Scientist: The target is a 4'-phosphopantetheinyl transferase superfamily protein from Eubacteriaceae, possibly a single domain of it: MDIQVYMTERKRMRHEVRAYAEYLLKTVYKRSDPIRIGKFGKPELIQTGAPLYFNGADSGAWVVCAFADRPIGVDLEQVKADRRILGVARRMFGDAEADALEKVPIRRRSRVFAEGWAKREAVMKWSGRGFNLPMSAIKIDGDIPYGPDLPVGLALFAIPGFDSRRYAAWICGQYKEKPRITLIRD

The starting design is a 67-residue minibinder: MSRSEFEGLNIVEVIEKLIEQVARQDPEKARELQEILERLKRNPDRNSSKYLDLLSEIVEFMAENGL

Co-folded model of the target and the binder:
Amino acid sequence: MDIQVYMTERKRMRHEVRAYAEYLLKTVYKRSDPIRIGKFGKPELIQTGAPLYFNGADSGAWVVCAFADRPIGVDLEQVKADRRILGVARRMFGDAEADALEKVPIRRRSRVFAEGWAKREAVMKWSGRGFNLPMSAIKIDGDIPYGPDLPVGLALFAIPGFDSRRYAAWICGQYKEKPRITLIRD
Amino acid sequence: MSRSEFEGLNIVEVIEKLIEQVARQDPEKARELQEILERLKRNPDRNSSKYLDLLSEIVEFMAENGL
Repeated sequence: MDIQVYMTERKRMRHEVRAYAEYLLKTVYKRSDPIRIGKFGKPELIQTGAPLYFNGADSGAWVVCAFADRPIGVDLEQVKADRRILGVARRMFGDAEADALEKVPIRRRSRVFAEGWAKREAVMKWSGRGFNLPMSAIKIDGDIPYGPDLPVGLALFAIPGFDSRRYAAWICGQYKEKPRITLIRD
Repeated sequence: MSRSEFEGLNIVEVIEKLIEQVARQDPEKARELQEILERLKRNPDRNSSKYLDLLSEIVEFMAENGL
């Protein structure tokens, strides 16, 4: 199954990512199975038929929900200038990453930060471990996340169709080969 | 208070510790932090764009206090 990413305007959904996911499950995937909340808060469809997994995010003007045949995590972050990003990077990513970010020219710094954040959020959301997988435990080499608590074969994929100067949009999943990813605008 | 006091804590534990320390000096800020904490605990799918904004406020507060 290809990864299918649905996108709609945030104002239409009143910032409720879960409602968008439920609507798509019913109307597109024709699934009425219950959703259970995992131990650390991740909503998951009860599997009674063909495997179907989802994850959603919202930022700026948009709500997204991604669907796949295996566990995934998705994150979307609007790129915003914010004087506080170096402090957040130091606390959440660690000193080495924050030092590297400080060396990025200031005009690009917010975009580089948003990419690092969205990638780590996608990994955390894929894991379903919530706050028990801290961002500092997630290292990234290109599009490959790694760390002592992460399995081999985990990868990150950019969601096609977003302007990378305005949004960081990433999916995490275990794939031997890059999956086809389709963005479907509501 | 030092950064070592927060080492190994997840963000919820960090916020809880900050609330205890702030309550004596700035009860209004402690109430704001408590409100943030409750929203983080009730956001099980972590899909709100507000999470980063809230965390940025907390991290800035920590930095202003040498944390």

How does it sit?

Colleague: Every structure and binding effect here is computed, not measured. The binder's third helix lies against target Val88, Met92, Phe113 and Trp117, with acidic side chains reaching target Lys80 and Arg83. The start of its first helix covers target Phe131, and loops add polar contacts. Each variant is compared with the baseline, the best design so far.

Scientist: Is binding preserved, improved or reduced following Asn10Phe+Pro44His?

Colleague: Greatly reduced, by prediction. Both are loop positions: Asn10 rests against target Phe131, while Pro44 grazes target Phe40 and Gly41. The variant cannot be placed reliably, and neither substitution can be blamed alone.

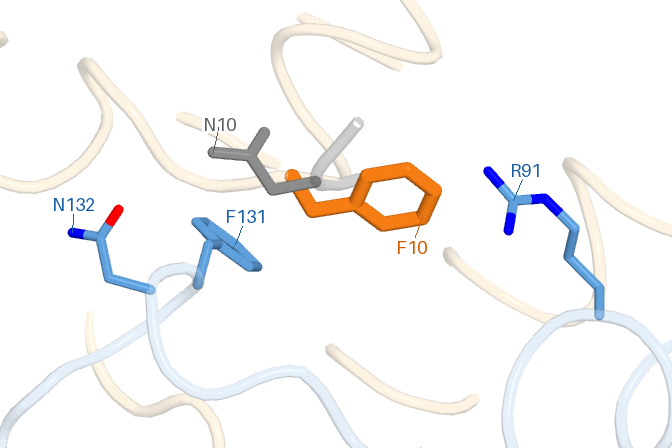
Asn10Phe overlaid on the earlier pose, with the old side chain gray, the new one orange, and target Arg91, Phe131 and Asn132 blue. The close-ups each come from a single predicted structure, whose polar contacts are dashed; the discussion ignores those that don't recur across predictions.

Scientist: What would Val14Tyr do for target engagement?

Colleague: Much weaker engagement is expected. Val14, in the first helix, only brushes target Arg91, and with tyrosine no dependable arrangement emerges. There may be too little room for an aromatic ring.

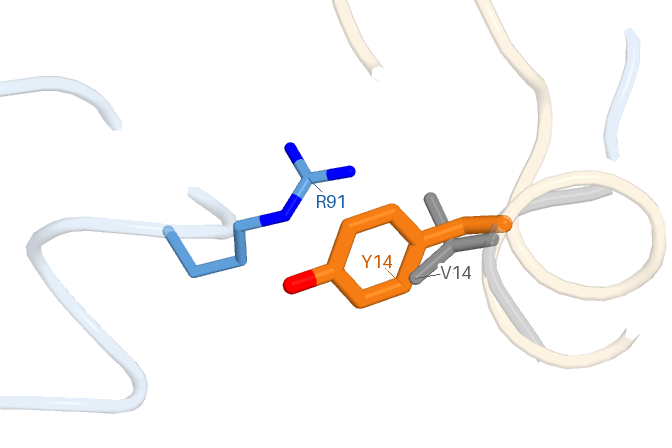
Val14Tyr overlaid on the earlier pose, beside target Arg91.

Scientist: Is complex formation favoured or disfavoured by Ser56Asp+Glu60Asp?

Colleague: Disfavoured, in the prediction. Both original residues lie in the third helix against target Arg84, and Glu60 forms a salt bridge with target Arg83. The variant's placement is uncertain, but offering acids to a basic patch is apparently not enough.

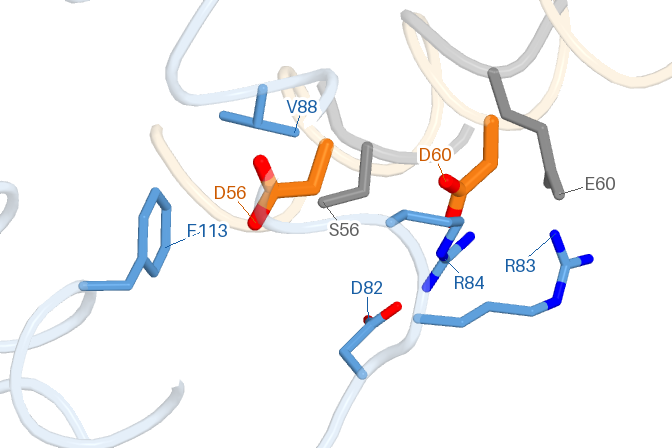
Ser56Asp+Glu60Asp overlaid on the earlier pose, near target Asp82, Arg83 and Arg84.

Scientist: Say we engineer in Asn10Val+Ser49Asn. Gain, loss or no real change?

Colleague: A large predicted loss. Asn10 meets target Phe131, while Ser49, early in the third helix, hydrogen-bonds to target Arg10 and touches target Ser59. No trustworthy complex emerges, so the fault could lie with branched valine, bulkier asparagine or both.

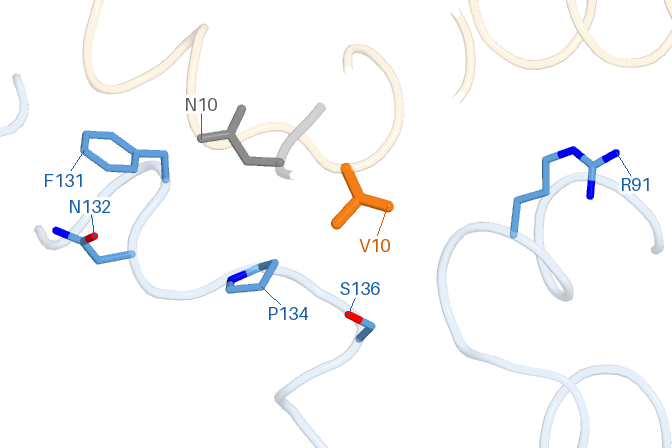
Asn10Val with target Phe131, Asn132 and Pro134.

Scientist: Tell me what Val14Gln does to affinity.

Colleague: It lowers the predicted affinity, though less severely than tyrosine. Where glutamine would sit is unclear. Valine's faint contact with target Arg91 explains little, but both replacements suggest that a compact, nonpolar residue suits this helix position.

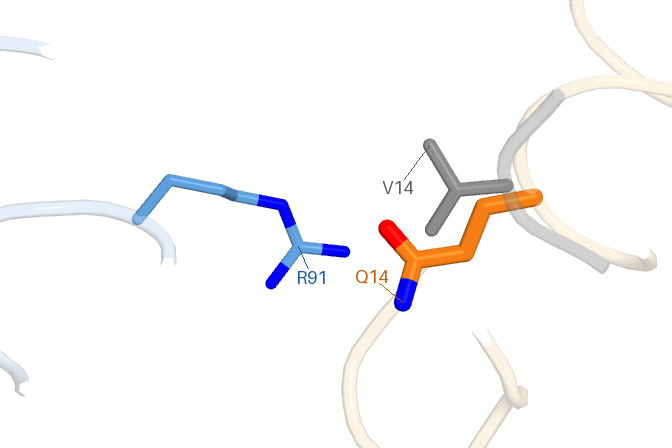
Val14Gln overlaid on the earlier pose, beside target Arg91.

Scientist: Does Ser56Asp alone preserve, improve or reduce binding?

Colleague: It sharply reduces modelled binding. Serine fits against target Arg84, whereas aspartate leaves the complex unresolved, perhaps because a charged group is hard to accommodate there. Why the pairing with Glu60Asp suffers less is unexplained.

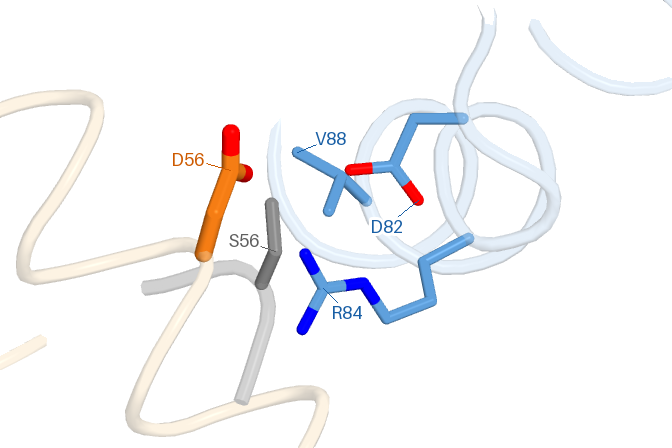
Ser56Asp overlaid on the earlier pose, near target Asp82, Arg84 and Val88.

Scientist: Predict the consequence of Arg3His+Val14Tyr for engagement.

Colleague: Far weaker engagement is predicted, with no reliable placement. Loop residue Arg3 forms a salt bridge with target Asp95, which a shorter, mostly neutral histidine would struggle to keep. However, Val14Tyr is damaging by itself, so histidine's share is unknown.

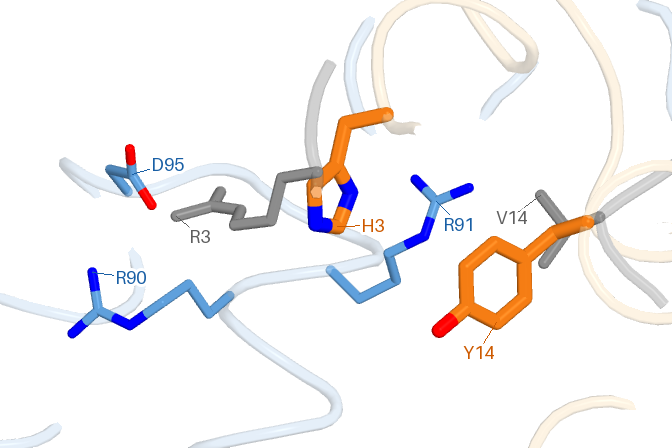
Arg3His+Val14Tyr overlaid on the earlier pose, with target Arg90, Arg91 and Asp95.

Scientist: Does Phe6Tyr favour or disfavour the complex?

Colleague: It strongly favours the computed complex, and this variant replaces the starting design as the baseline. The loop phenylalanine hardly reaches target Arg91, but tyrosine lies against it, its hydroxyl plausibly suiting those polar surroundings. The binder also shifts: its Gly8 backbone hydrogen-bonds to target Ser136, its Ile11 meets target Trp117, and its Val14 closes on Arg91. Binder Tyr51 leaves target Trp117, Glu121 and Phe131, so the benefit may reflect the whole rearrangement.

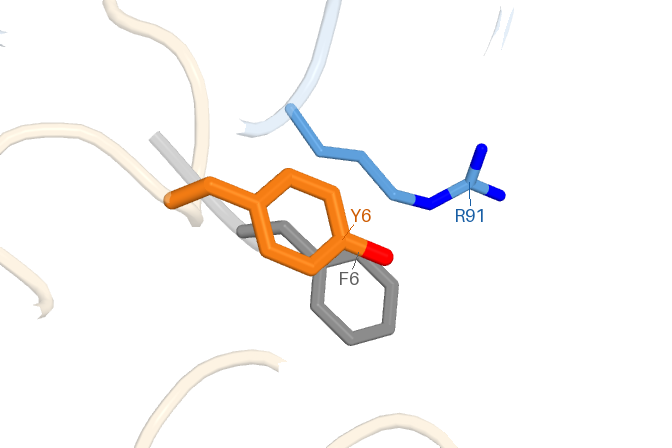
Phe6Tyr beside target Arg91, with the old binder overlaid on the new pose.

Scientist: Suppose we add Ile11Met. Gain, loss or no real change?

Colleague: A large loss in predicted binding. This first-helix position keeps target Met92, Trp117 and Phe131 and adds Met135. But the binder moves, and its Val59 parts from target Gly87 and Arg91. The longer chain may gain reach at the expense of the third helix's fit.

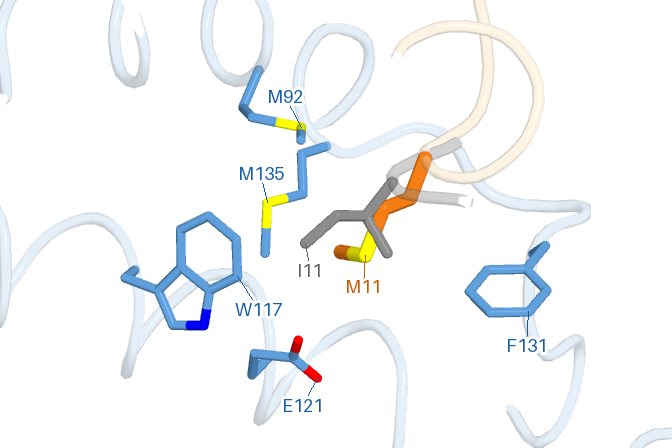
Ile11Met among target Met92, Trp117, Phe131 and Met135.

Scientist: What does Leu52Lys do to affinity?

Colleague: It lowers the computed affinity. Leu52, in the third helix, nestles against target Arg83, Phe113 and Trp117. Lysine instead forms salt bridges with target Asp75 and Glu77 and hydrogen-bonds to the target backbone at Asp58 and Leu76. In the shifted pose, binder Ile11 loses target Trp117 and Phe131. The polar gains seem not to repay the lost nonpolar packing.

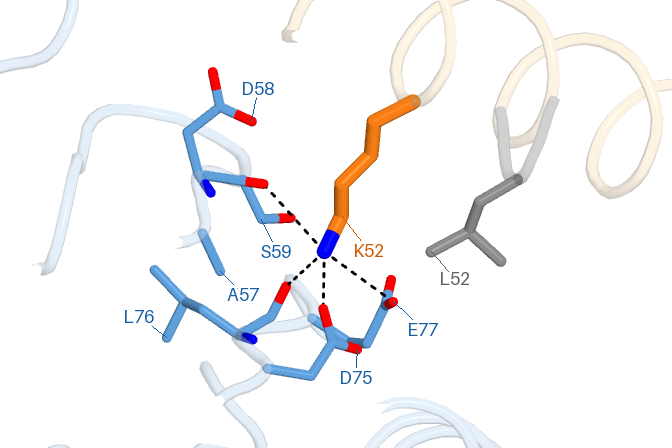
Leu52Lys near target Asp58, Asp75 and Glu77, with the old binder overlaid on the new pose.

Scientist: Is binding preserved, improved or reduced with Glu7Lys+Leu52Arg?

Colleague: Markedly reduced, the prediction says. Loop position 7 skims target Ser136 either way. Arg52 pairs with target Asp75, Glu77 and Glu121 but approaches the like charge of target Lys125. The binder shifts, and its Ile11 loses target Trp117. The resemblance to Leu52Lys makes arginine the likelier cause, though it is not isolated.

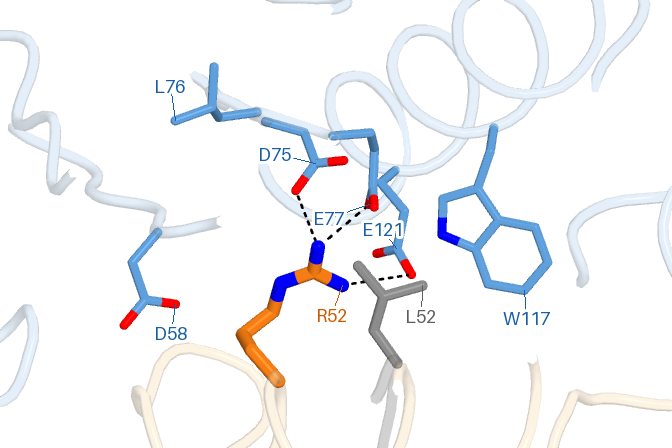
Leu52Arg near target Asp75, Glu77 and Glu121, with the old binder overlaid on the new pose.

Scientist: How should Val12Pro+Leu55Ile affect engagement?

Colleague: Expect much weaker engagement. Position 12 still touches target Phe131, while position 55, in the third helix, keeps target Met92 and trades Val88 for Trp117. The binder moves, separating its Tyr6 from target Arg91 and its Gly8 from target Ser136. Proline may distort the start of the first helix, but this variant cannot separate the substitutions.

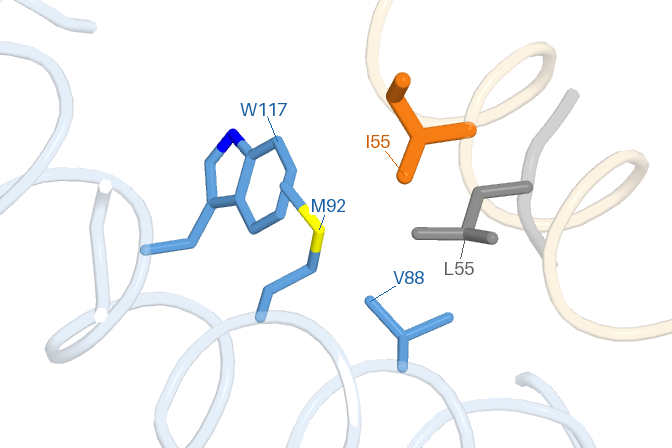
Leu55Ile with target Val88, Met92 and Trp117.

Scientist: Is complex formation favoured or disfavoured by Glu7Arg?

Colleague: Neither, as modelled, so the baseline stays. Both side chains only graze target Ser136, which may be why reversing the charge matters little. Binder Asp45 loses its packing against target Arg18 without evident cost.

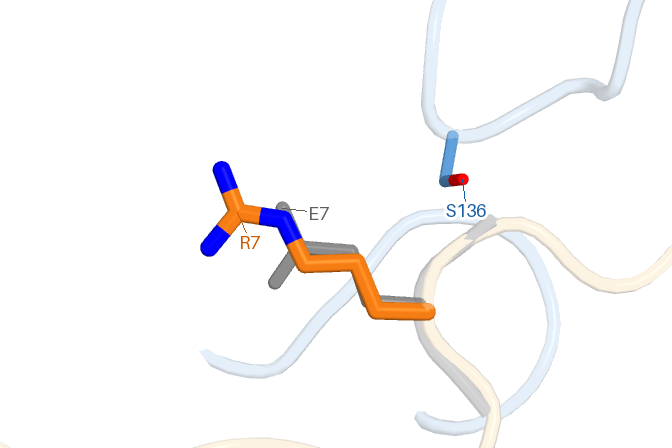
Glu7Arg beside target Ser136.

Scientist: Say we introduce Glu60Asp alone. Gain, loss or no real change?

Colleague: A large computed loss. In this baseline, Glu60 leans on target Arg84. Aspartate forms salt bridges with target Lys80 and Arg83, but the binder repositions and its Ile11 leaves target Trp117 and Phe131. The shorter acid may pull the binder away from its best nonpolar fit.

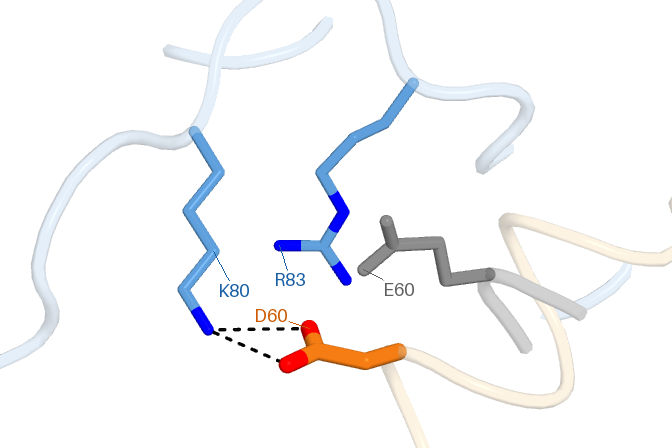
Glu60Asp near target Lys80 and Arg83, with the old binder overlaid on the new pose.

Scientist: Tell me what Ile11Thr+Asp45Glu does to affinity.

Colleague: It raises the predicted affinity, and both substitutions join the baseline. Threonine keeps target Met92 and Phe131 but gives up Trp117. Loop residue Glu45 still lies against target Arg18, without aspartate's hydrogen bond to its backbone. Binder Tyr51 gains target Phe131 and binder Leu55 gains Trp117, while binder Val14 leaves target Arg91. A smaller residue at 11 may let its neighbours settle, but neither substitution earns the credit alone.

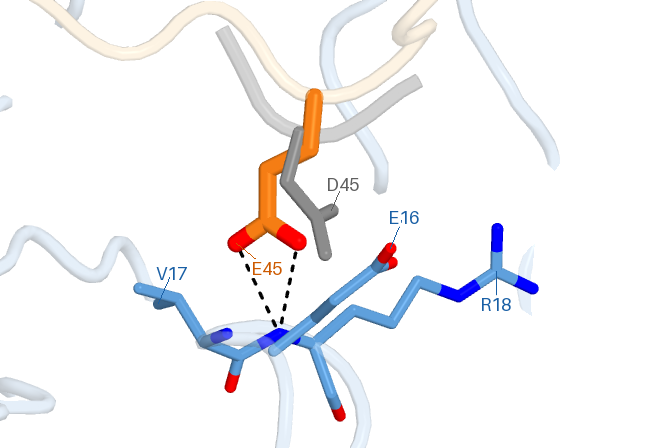
Asp45Glu with target Glu16, Val17 and Arg18.

Scientist: Is binding preserved, improved or reduced following Tyr51Thr+Leu55Ile?

Colleague: Roughly preserved, by prediction, and the baseline is unchanged. In the third helix, position 51 switches from target Phe131 to Trp117, and isoleucine keeps leucine's contacts with target Val88, Met92 and Trp117. Binder Arg46 loses its salt bridge with target Glu121. Isoleucine's apparent acceptability points toward proline as the earlier problem, although the backgrounds differ.

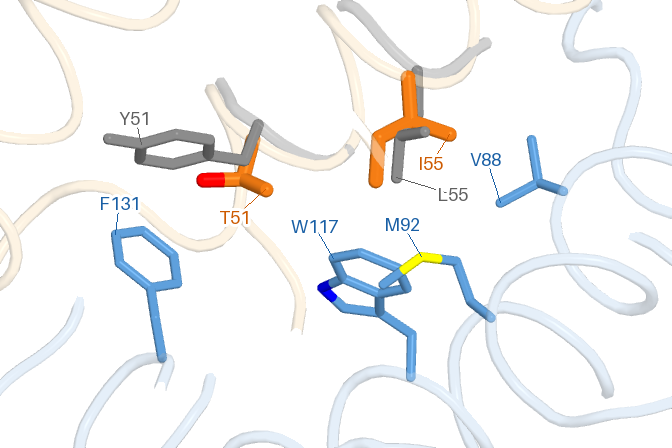
Tyr51Thr+Leu55Ile with target Val88, Met92, Trp117 and Phe131.

Scientist: Which design comes out best overall?

Colleague: The one carrying Phe6Tyr+Ile11Thr+Asp45Glu, with a confidently modelled interface and far better predicted binding than the start: MSRSEYEGLNTVEVIEKLIEQVARQDPEKARELQEILERLKRNPERNSSKYLDLLSEIVEFMAENGL

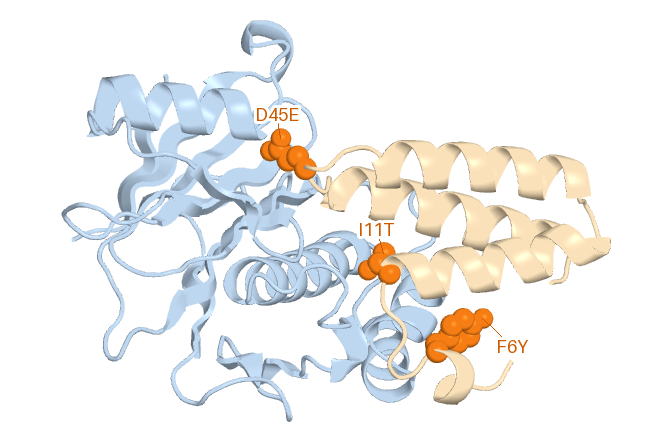
The whole final complex, with the target pale blue, the binder pale orange, and binder Tyr6, Thr11 and Glu45 as orange spheres.

Scientist: So what does this target want from a binder?

Colleague: The predictions favour close, largely nonpolar packing over target Val88, Met92, Phe113, Trp117 and Phe131. On the binder, that means leucine at 52, leucine or isoleucine at 55, valines at 12, 14 and 59, and a compact branched residue at 11. Tyrosine at 6, against target Arg91, is the clearest single gain, while threonine at 11 with glutamate at 45 is supported only as a pair.

Around that core, the favoured design keeps binder Arg3 paired with target Asp95, binder Asn10 against target Phe131, and binder Asp53 paired with target Lys80 and Arg83. Its Asn47, Ser48 and Ser49 supply hydrogen bonds to the target's acidic patch of Asp58, Asp75 and Glu77. Binder positions 7 and 51 appear more forgiving.

The predictions argue against tyrosine or glutamine at 14, methionine at 11, positive charge at 52, and aspartate at 56 or 60. Above all, they disfavour new salt bridges that come at the cost of packing around target Trp117 and Phe131.